# Recognition of ribosomal protein uS3 by a minibinder

The target was uS3, a protein of the small ribosomal subunit. Its binding site spanned a helix bearing both hydrophobic and charged side chains, several strands, and the neighboring loops.

Target sequence: MGQKTNPIGNRLGIIRTWESRWFAKKGYADQLIEDLKLRKMLKDKLYHAGISKIEIERVGEKVRVLIFAARPGIIIGKKGAEVERLKKEVEEKTGKQANIEIKEVRRPELDAQLVAENVALQIEKRVAYRRAMKRAVASSMRFGAKGIKVSCAGRLAGAEIARTEWYREGRVPLSTFRADIDYGFAEAKTTYGIIGVKVWIFKGEVQPGQYINYNY

The binder was a 91-residue miniprotein with two helices and four strands.

Starting sequence: FSEEELEELGPFTLKFVARVEGEKKRLYVVATMFIEEHDDVEKIKVHKANFRVFDEKTGRLLEERTYESRKGVRLRRMLYRLERLIRRASQ

In silico complex, binder last:
Amino acid sequence: MGQKTNPIGNRLGIIRTWESRWFAKKGYADQLIEDLKLRKMLKDKLYHAGISKIEIERVGEKVRVLIFAARPGIIIGKKGAEVERLKKEVEEKTGKQANIEIKEVRRPELDAQLVAENVALQIEKRVAYRRAMKRAVASSMRFGAKGIKVSCAGRLAGAEIARTEWYREGRVPLSTFRADIDYGFAEAKTTYGIIGVKVWIFKGEVQPGQYINYNY
Amino acid sequence: FSEEELEELGPFTLKFVARVEGEKKRLYVVATMFIEEHDDVEKIKVHKANFRVFDEKTGRLLEERTYESRKGVRLRRMLYRLERLIRRASQ
């Protein structure tokens, strides 16, 4: 099997915008770690809503959590009951006043995690894996990706021997640090075992200020 | 690190605005890392990282550092390195 790890790694491609001030005794490192733990808890709890990313902003005794989801209604719940419960849970975890905003992912075809989850779902539903992969590549490119790679590893189509197969269009320059590459990983649970699905989507070069107001 | 080796690692990018206590300058930070993933955030290891710190107002690059480690460095330790770079850039 080609996959390395499961929940944390698959969710760590989240782009974060943060305006904060530093406590004299706590550094940015400690706060970033706490934010990553909060993101993990939220991602695990809300996985069924199709979470693209979670942005956390901290100012003083307030925390603002912005959740980008494919199906935001699931997070909000009837009359907002579920999001209010979530707000209280965040307040308990952080010890701070929380504000939760939910945004809909408008272009899931450009979200590597959501693309990976969709390919995995199709494989679980016995769609031909090559067809699922090629559709994902074509769709992302049509929606404006500058490059995409989709990789599936495991007993593809029930084969006795595990193998890795991938399709790519455009460029996916992993060694270029200015490249904004969105990464996603999902697992397809089949009767023959687990197939790991990796997706890389190249969105362009990262420039100062451009991603502070990145519109999802 | 080859492209194949990087594909076996999980890319991870942090982007945020920071202002160090006692300083007026706001910084835009881009931290691109390649990690060895783990369910426990405290056990995540970073094998390659690039940190860039910009003046948020002007867009000018103030500091940039690249790190590599075949064994990997715990994420928390790598983030302390980022914190020092942020403090240096704020001066």

All structures and effects on binding described here came from computation, not from measurement. Each variant was built on the best design so far and compared with it, and its changes were carried forward only where stated.

## The target helix and its flanks

The first variant changed isoleucine 35 to phenylalanine and valine 41 to glutamine. Relative to the starting design, its predicted affinity was lowered. Binder position 35, in the second strand, made no stable contact with either side chain. In the following loop, Val41 had rested against target Ile33, Leu36 and Lys37, whereas glutamine exchanged Ile33 for Lys40. A polar amide may have suited this patch poorly, but the two changes could not be separated.

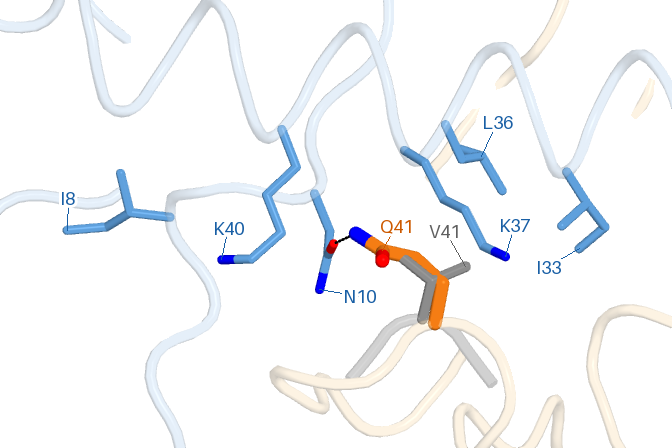
Valine 41 (gray) to glutamine (orange), with target residues including Ile33, Leu36, Lys37 and Lys40 in blue. The close-ups each come from a single predicted structure, whose polar contacts are dashed; only those that persist from model to model count as bonds in the text.

Changing glutamate 83 to arginine seemed to hurt predicted binding. From the binder's second helix, Glu83 had hydrogen-bonded to the backbone of target Tyr28 and Ala29. Arginine instead bonded to the backbone of target Lys25 and touched Trp22. Backbone NH groups at the start of a helix welcome a carboxylate, and arginine probably could not fill that role.

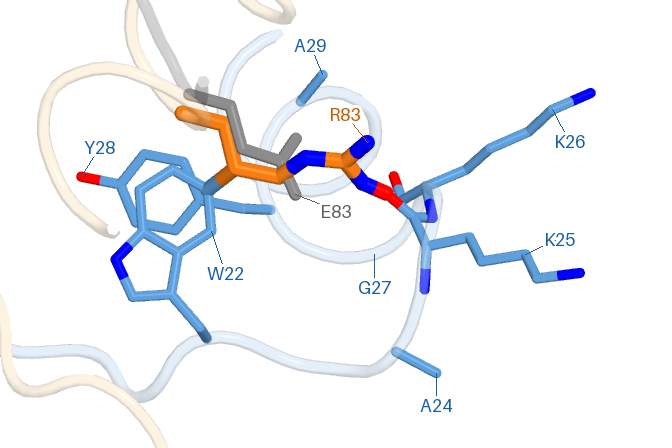
Glutamate 83 to arginine, near target Trp22, Lys25, Tyr28 and Ala29.

With valine 41 changed to aspartate, modelled binding appeared diminished. Aspartate formed a salt bridge with target Lys40 but gave up Ile33 and Leu36, and binder Glu42 stopped packing against target Lys37. The new charge pair apparently did not repay the lost nonpolar contact.

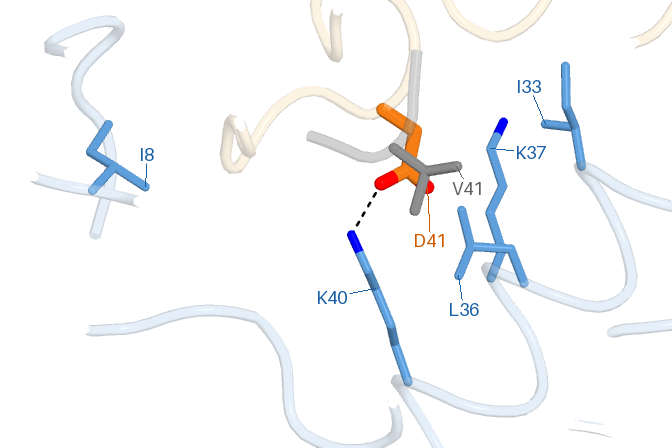
Valine 41 to aspartate, near target Ile33, Leu36, Lys37 and Lys40.

## Hydrophobic surfaces across the site

Proline 11 to leucine likely favored complex formation, as computed, and was carried forward. In the binder's first strand, proline had touched only target Tyr183, while leucine reached Ile181 as well. The longer side chain presumably buried more of this hydrophobic surface, although binder Val41 lost contact with target Ile33.

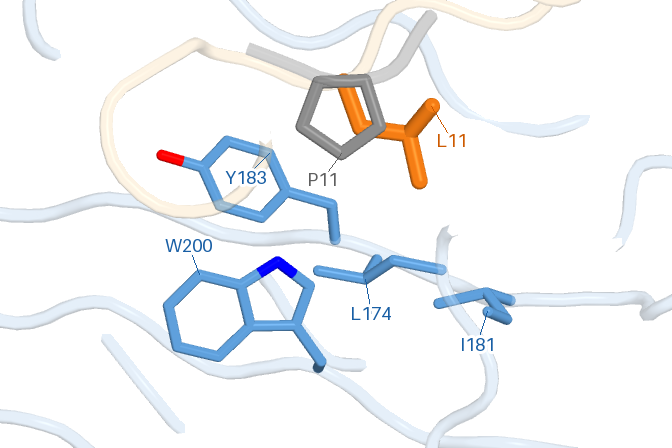
Proline 11 to leucine, near target Leu174, Ile181, Tyr183 and Trp200.

According to the prediction, the variant combining glutamate 3 to leucine with leucine 79 to phenylalanine bound far worse than the best design so far. In the binder's first helix, position 3 moved from target Leu174 to Ser175. In its second, Phe79 kept target Ala29, Leu32 and Ile33 and added Leu36. The binder shifted, and its Glu7 lost a salt bridge to target Lys149, packing against Leu174 and a backbone hydrogen bond to Lys198. Either change could have caused the displacement.

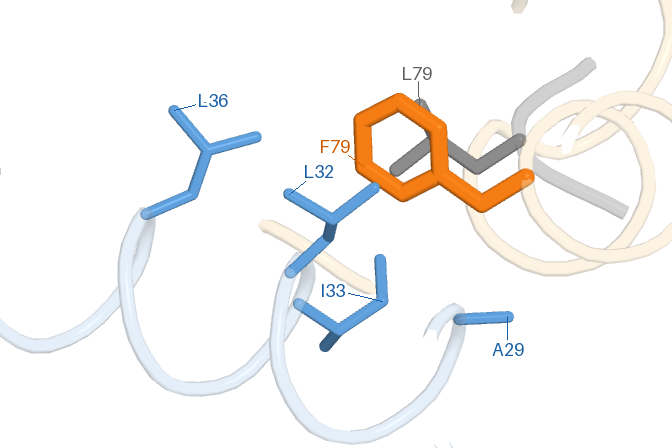
Leucine 79 to phenylalanine, near target Ala29, Leu32, Ile33 and Leu36.

When leucine 14 was changed to methionine and arginine 26 to leucine, the binder was expected to bind about as strongly as before. In its first strand, Met14 settled against target Leu32, which leucine had only grazed. Its loop residue Leu26 reached target Trp22, whereas arginine had lacked a steady partner. These added contacts brought no evident net benefit.

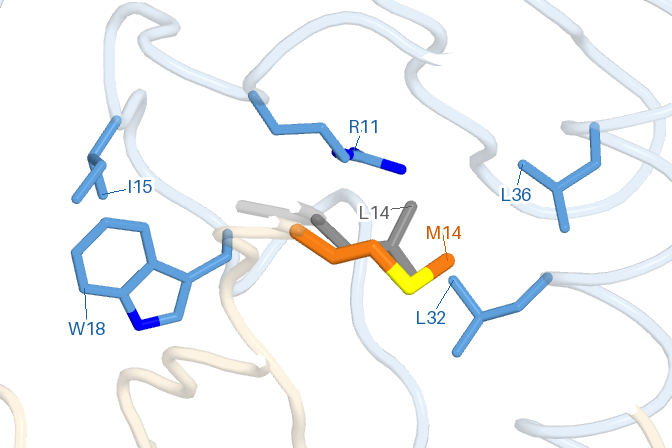
Leucine 14 to methionine, near target Ile15, Leu32 and Leu36.

## Polar contacts with loops and backbone

Another variant changed asparagine 50 to leucine, and predicted affinity fell. Both side chains, on the binder's third strand, lay against target Phe177. However, binder Arg52 lost its hydrogen bond to that residue's backbone, a loss that may have outweighed a new salt bridge between binder Glu64 and target Arg178.

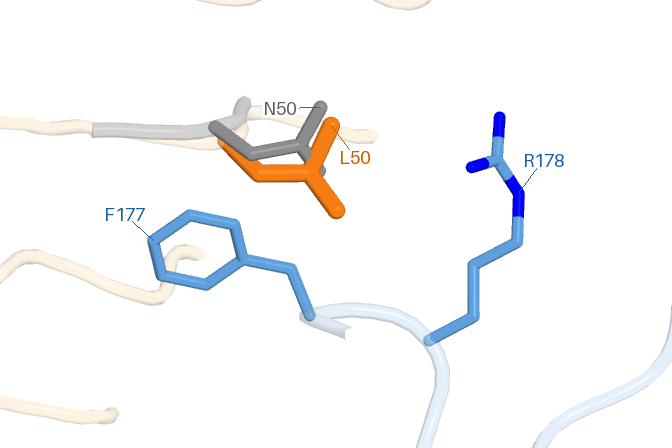
Asparagine 50 to leucine, near target Phe177 and Arg178.

Arginine 87 to glutamine seemed not to matter for computed binding. Arg87, in the binder's second helix, had hydrogen-bonded to the backbone of target Lys25, while glutamine made no lasting contact. That bond was probably worth little, as is common where water competes for the same groups.

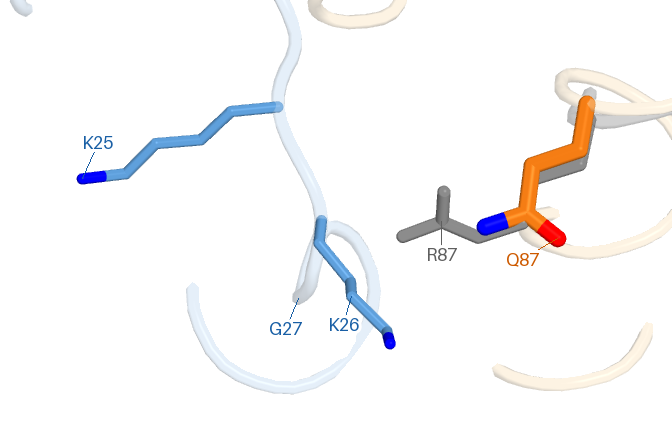
Arginine 87 to glutamine, near target Lys25, Lys26 and Gly27.

With lysine 15 changed to glutamate and glutamate 21 to proline, modelled binding appeared essentially unaffected. Position 15, in the binder's first strand, traded a salt bridge with target Asp180 and contact with Tyr211 for contact with Ile14. Binder Pro21, in a loop, packed against target Ala24, which glutamate had only brushed. Either the salt bridge was dispensable or the gains offset its loss.

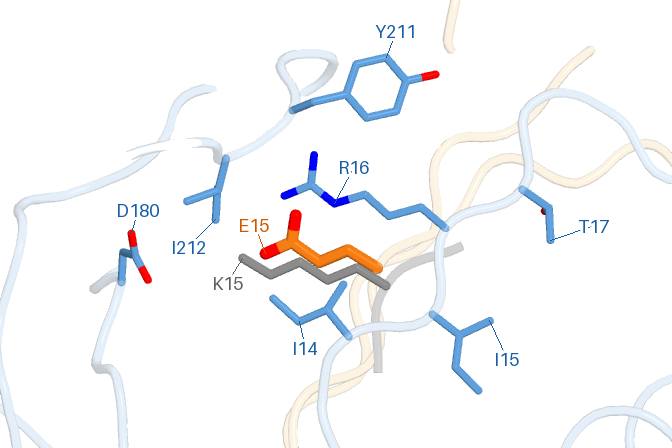
Lysine 15 to glutamate, near target Ile14, Asp180 and Tyr211.

Glutamate 83 to tryptophan was predicted to disfavor complex formation strongly. The indole lay against target Lys25 and Tyr28, but the hydrogen bonds to the backbone of Gly27, Tyr28 and Ala29 vanished. The binder moved, and its Leu11 came away from target Ile181 and Tyr183. Aromatic bulk seemed no substitute for a hydrogen-bond acceptor here.

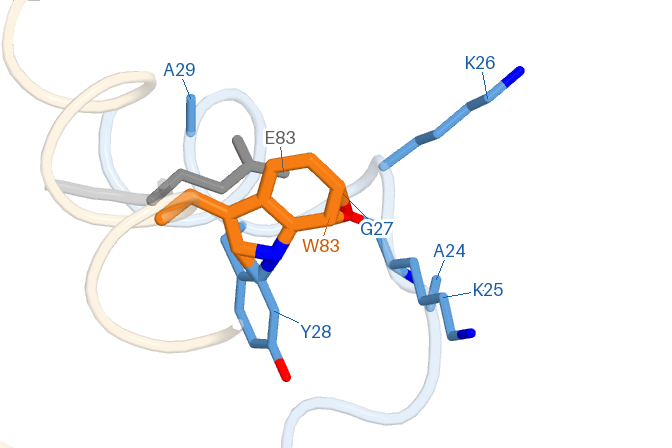
Glutamate 83 to tryptophan, near target Lys25, Gly27, Tyr28 and Ala29.

## The binder's first strand

By the prediction, the phenylalanine 12 to leucine variant bound better than the best design so far, and the change was kept. Both side chains touched target Leu36, and binder Val41 regained target Ile33. Leucine may have fitted more comfortably, but the contacts did not explain the gain, since the Ile33 contact had also returned in variants that did not improve.

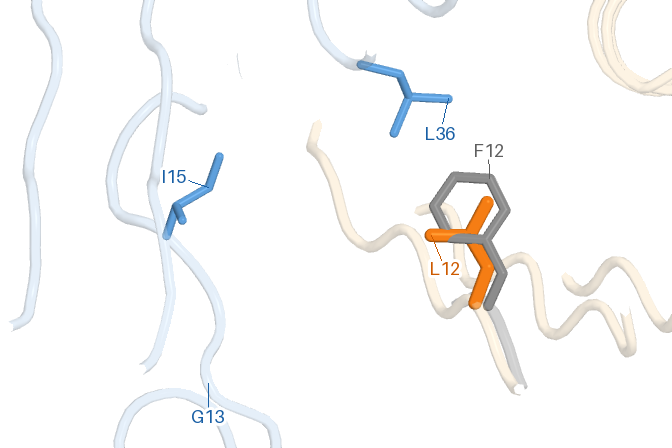
Phenylalanine 12 to leucine, near target Gly13, Ile15 and Leu36.

When valine 17 was changed to alanine, the binder was expected to bind much less strongly. Valine had packed against target Trp18, whereas alanine only skimmed Thr17 and Trp18. The binder changed position, its Leu6 and Glu7 left target Leu174, and the salt bridge to target Lys149 broke. The branched side chain may have braced the strand and so held distant contacts in register.

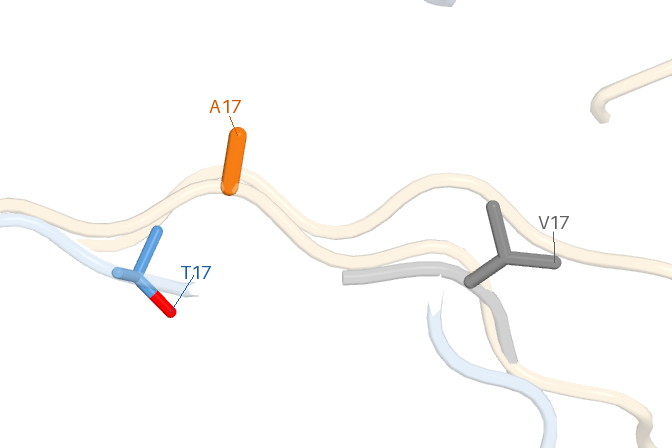
Valine 17 to alanine, near target Thr17, with the earlier binder superimposed on the new pose.

## Along the target helix

A further variant changed glutamate 83 to lysine, and predicted affinity dropped sharply. The binder could not be placed reliably, so no new contacts could be read. Like arginine and tryptophan, lysine presumably failed to accept the hydrogen bonds offered by the backbone of target Tyr28 and Ala29.

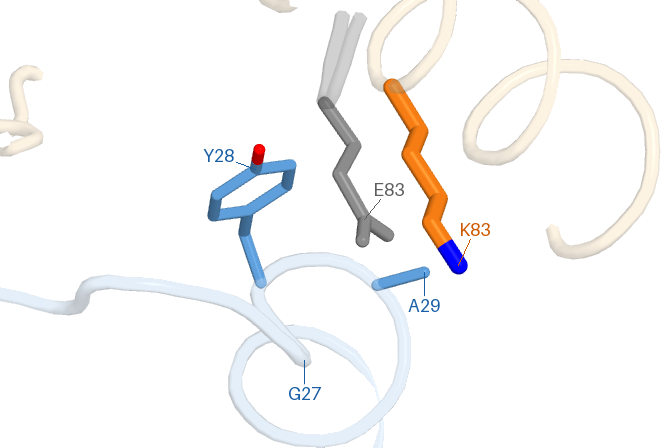
Glutamate 83 to lysine, with target Gly27, Tyr28 and Ala29.

Arginine 19 to phenylalanine, together with glutamate 83 to aspartate, seemed to help computed binding, and both changes were carried forward. In a binder loop, Phe19 kept the backbone hydrogen bond to target Tyr28 and added packing against target Glu19. Binder Asp83 preserved the bonds to the backbone of target Tyr28 and Ala29 and now also packed against Ala29, while binder Tyr80 gained packing against target Asp30. The shorter carboxylate may have drawn the helices closer, but neither change was tested alone.

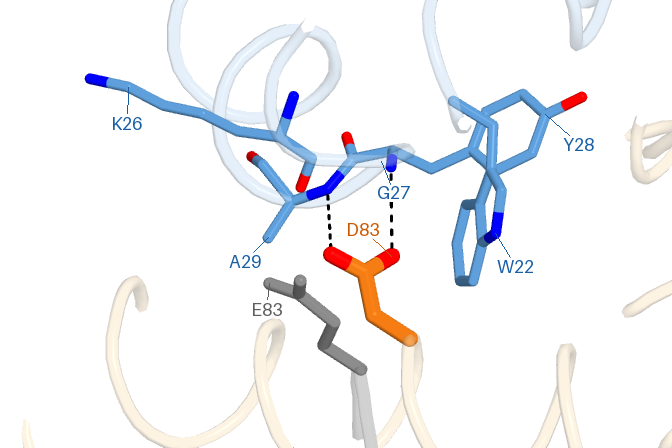
Glutamate 83 to aspartate, near target Gly27, Tyr28 and Ala29.

With glutamate 42 changed to glutamine, modelled binding appeared greatly diminished, and no dependable arrangement of the complex emerged. This binder loop residue had lain against target Lys37 and formed a salt bridge with it, despite the like charge of target Glu34 nearby. Because glutamine has nearly the same shape, the loss of charge was the probable cause.

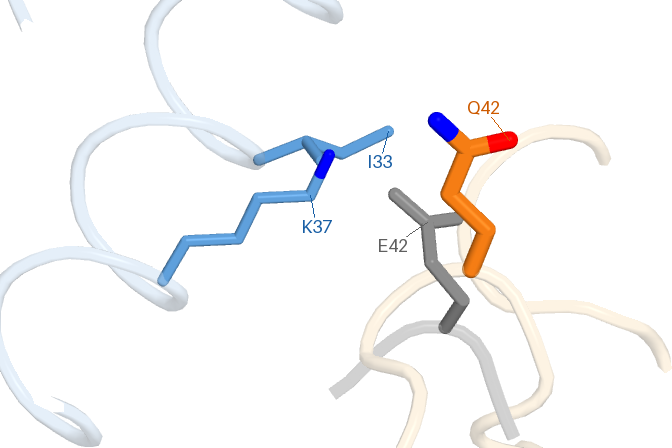
Glutamate 42 to glutamine, with target Ile33 and Lys37.

Leucine 14 to alanine likely disfavored complex formation, by the prediction. From the binder's first strand, leucine had reached target Leu32, but alanine held no stable contact. The binder shifted, and its own Tyr28 lost target Ile212. Since methionine had been tolerated in a paired variant, this position seemed to need nonpolar reach more than one exact shape.

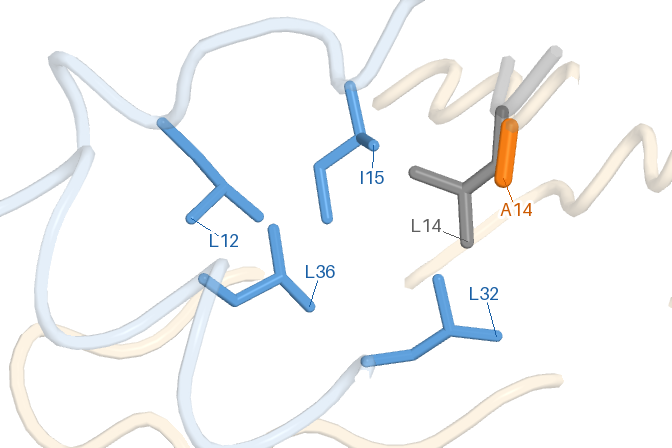
Leucine 14 to alanine, near target Leu12, Ile15, Leu32 and Leu36.

## The interface as a whole

The best design overall combined proline 11 to leucine, phenylalanine 12 to leucine, arginine 19 to phenylalanine and glutamate 83 to aspartate. It was predicted to bind far better than the starting design, with a confidently modelled interface.

Final sequence: FSEEELEELGLLTLKFVAFVEGEKKRLYVVATMFIEEHDDVEKIKVHKANFRVFDEKTGRLLEERTYESRKGVRLRRMLYRLDRLIRRASQ

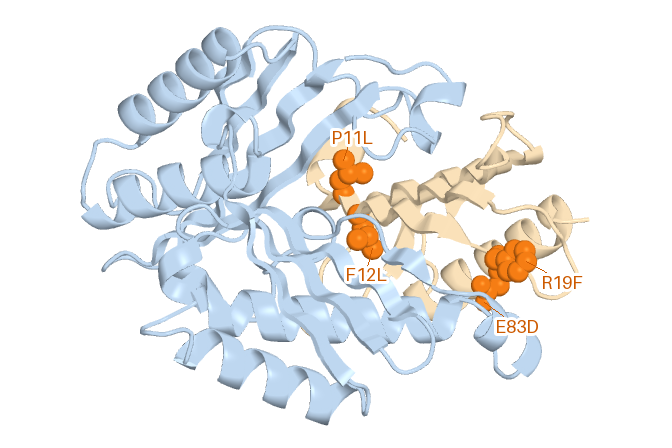
The final complex, with the target pale blue, the binder pale orange and the side chains that differ from the start as orange spheres.

The predictions favored a binder with two acidic anchors. One was a carboxylate at position 83, facing the backbone of target Tyr28 and Ala29, with aspartate doing best in the company of binder Phe19. The other was glutamate at position 42, paired with target Lys37. They also favored aliphatic side chains along the binder's first strand: leucine at 11 against target Ile181 and Tyr183, leucine at 12 against Leu36, a long nonpolar residue at 14 against Leu32, and valine over alanine at 17. Valine suited binder position 41, and asparagine was preferred to leucine at 50.

The predictions disfavored basic or bulky aromatic residues at 83, a neutral amide at 42, aspartate at 41, and trimming positions 14 or 17 to alanine. Added hydrophobicity was no general remedy, as leucine at 3 combined with phenylalanine at 79 showed.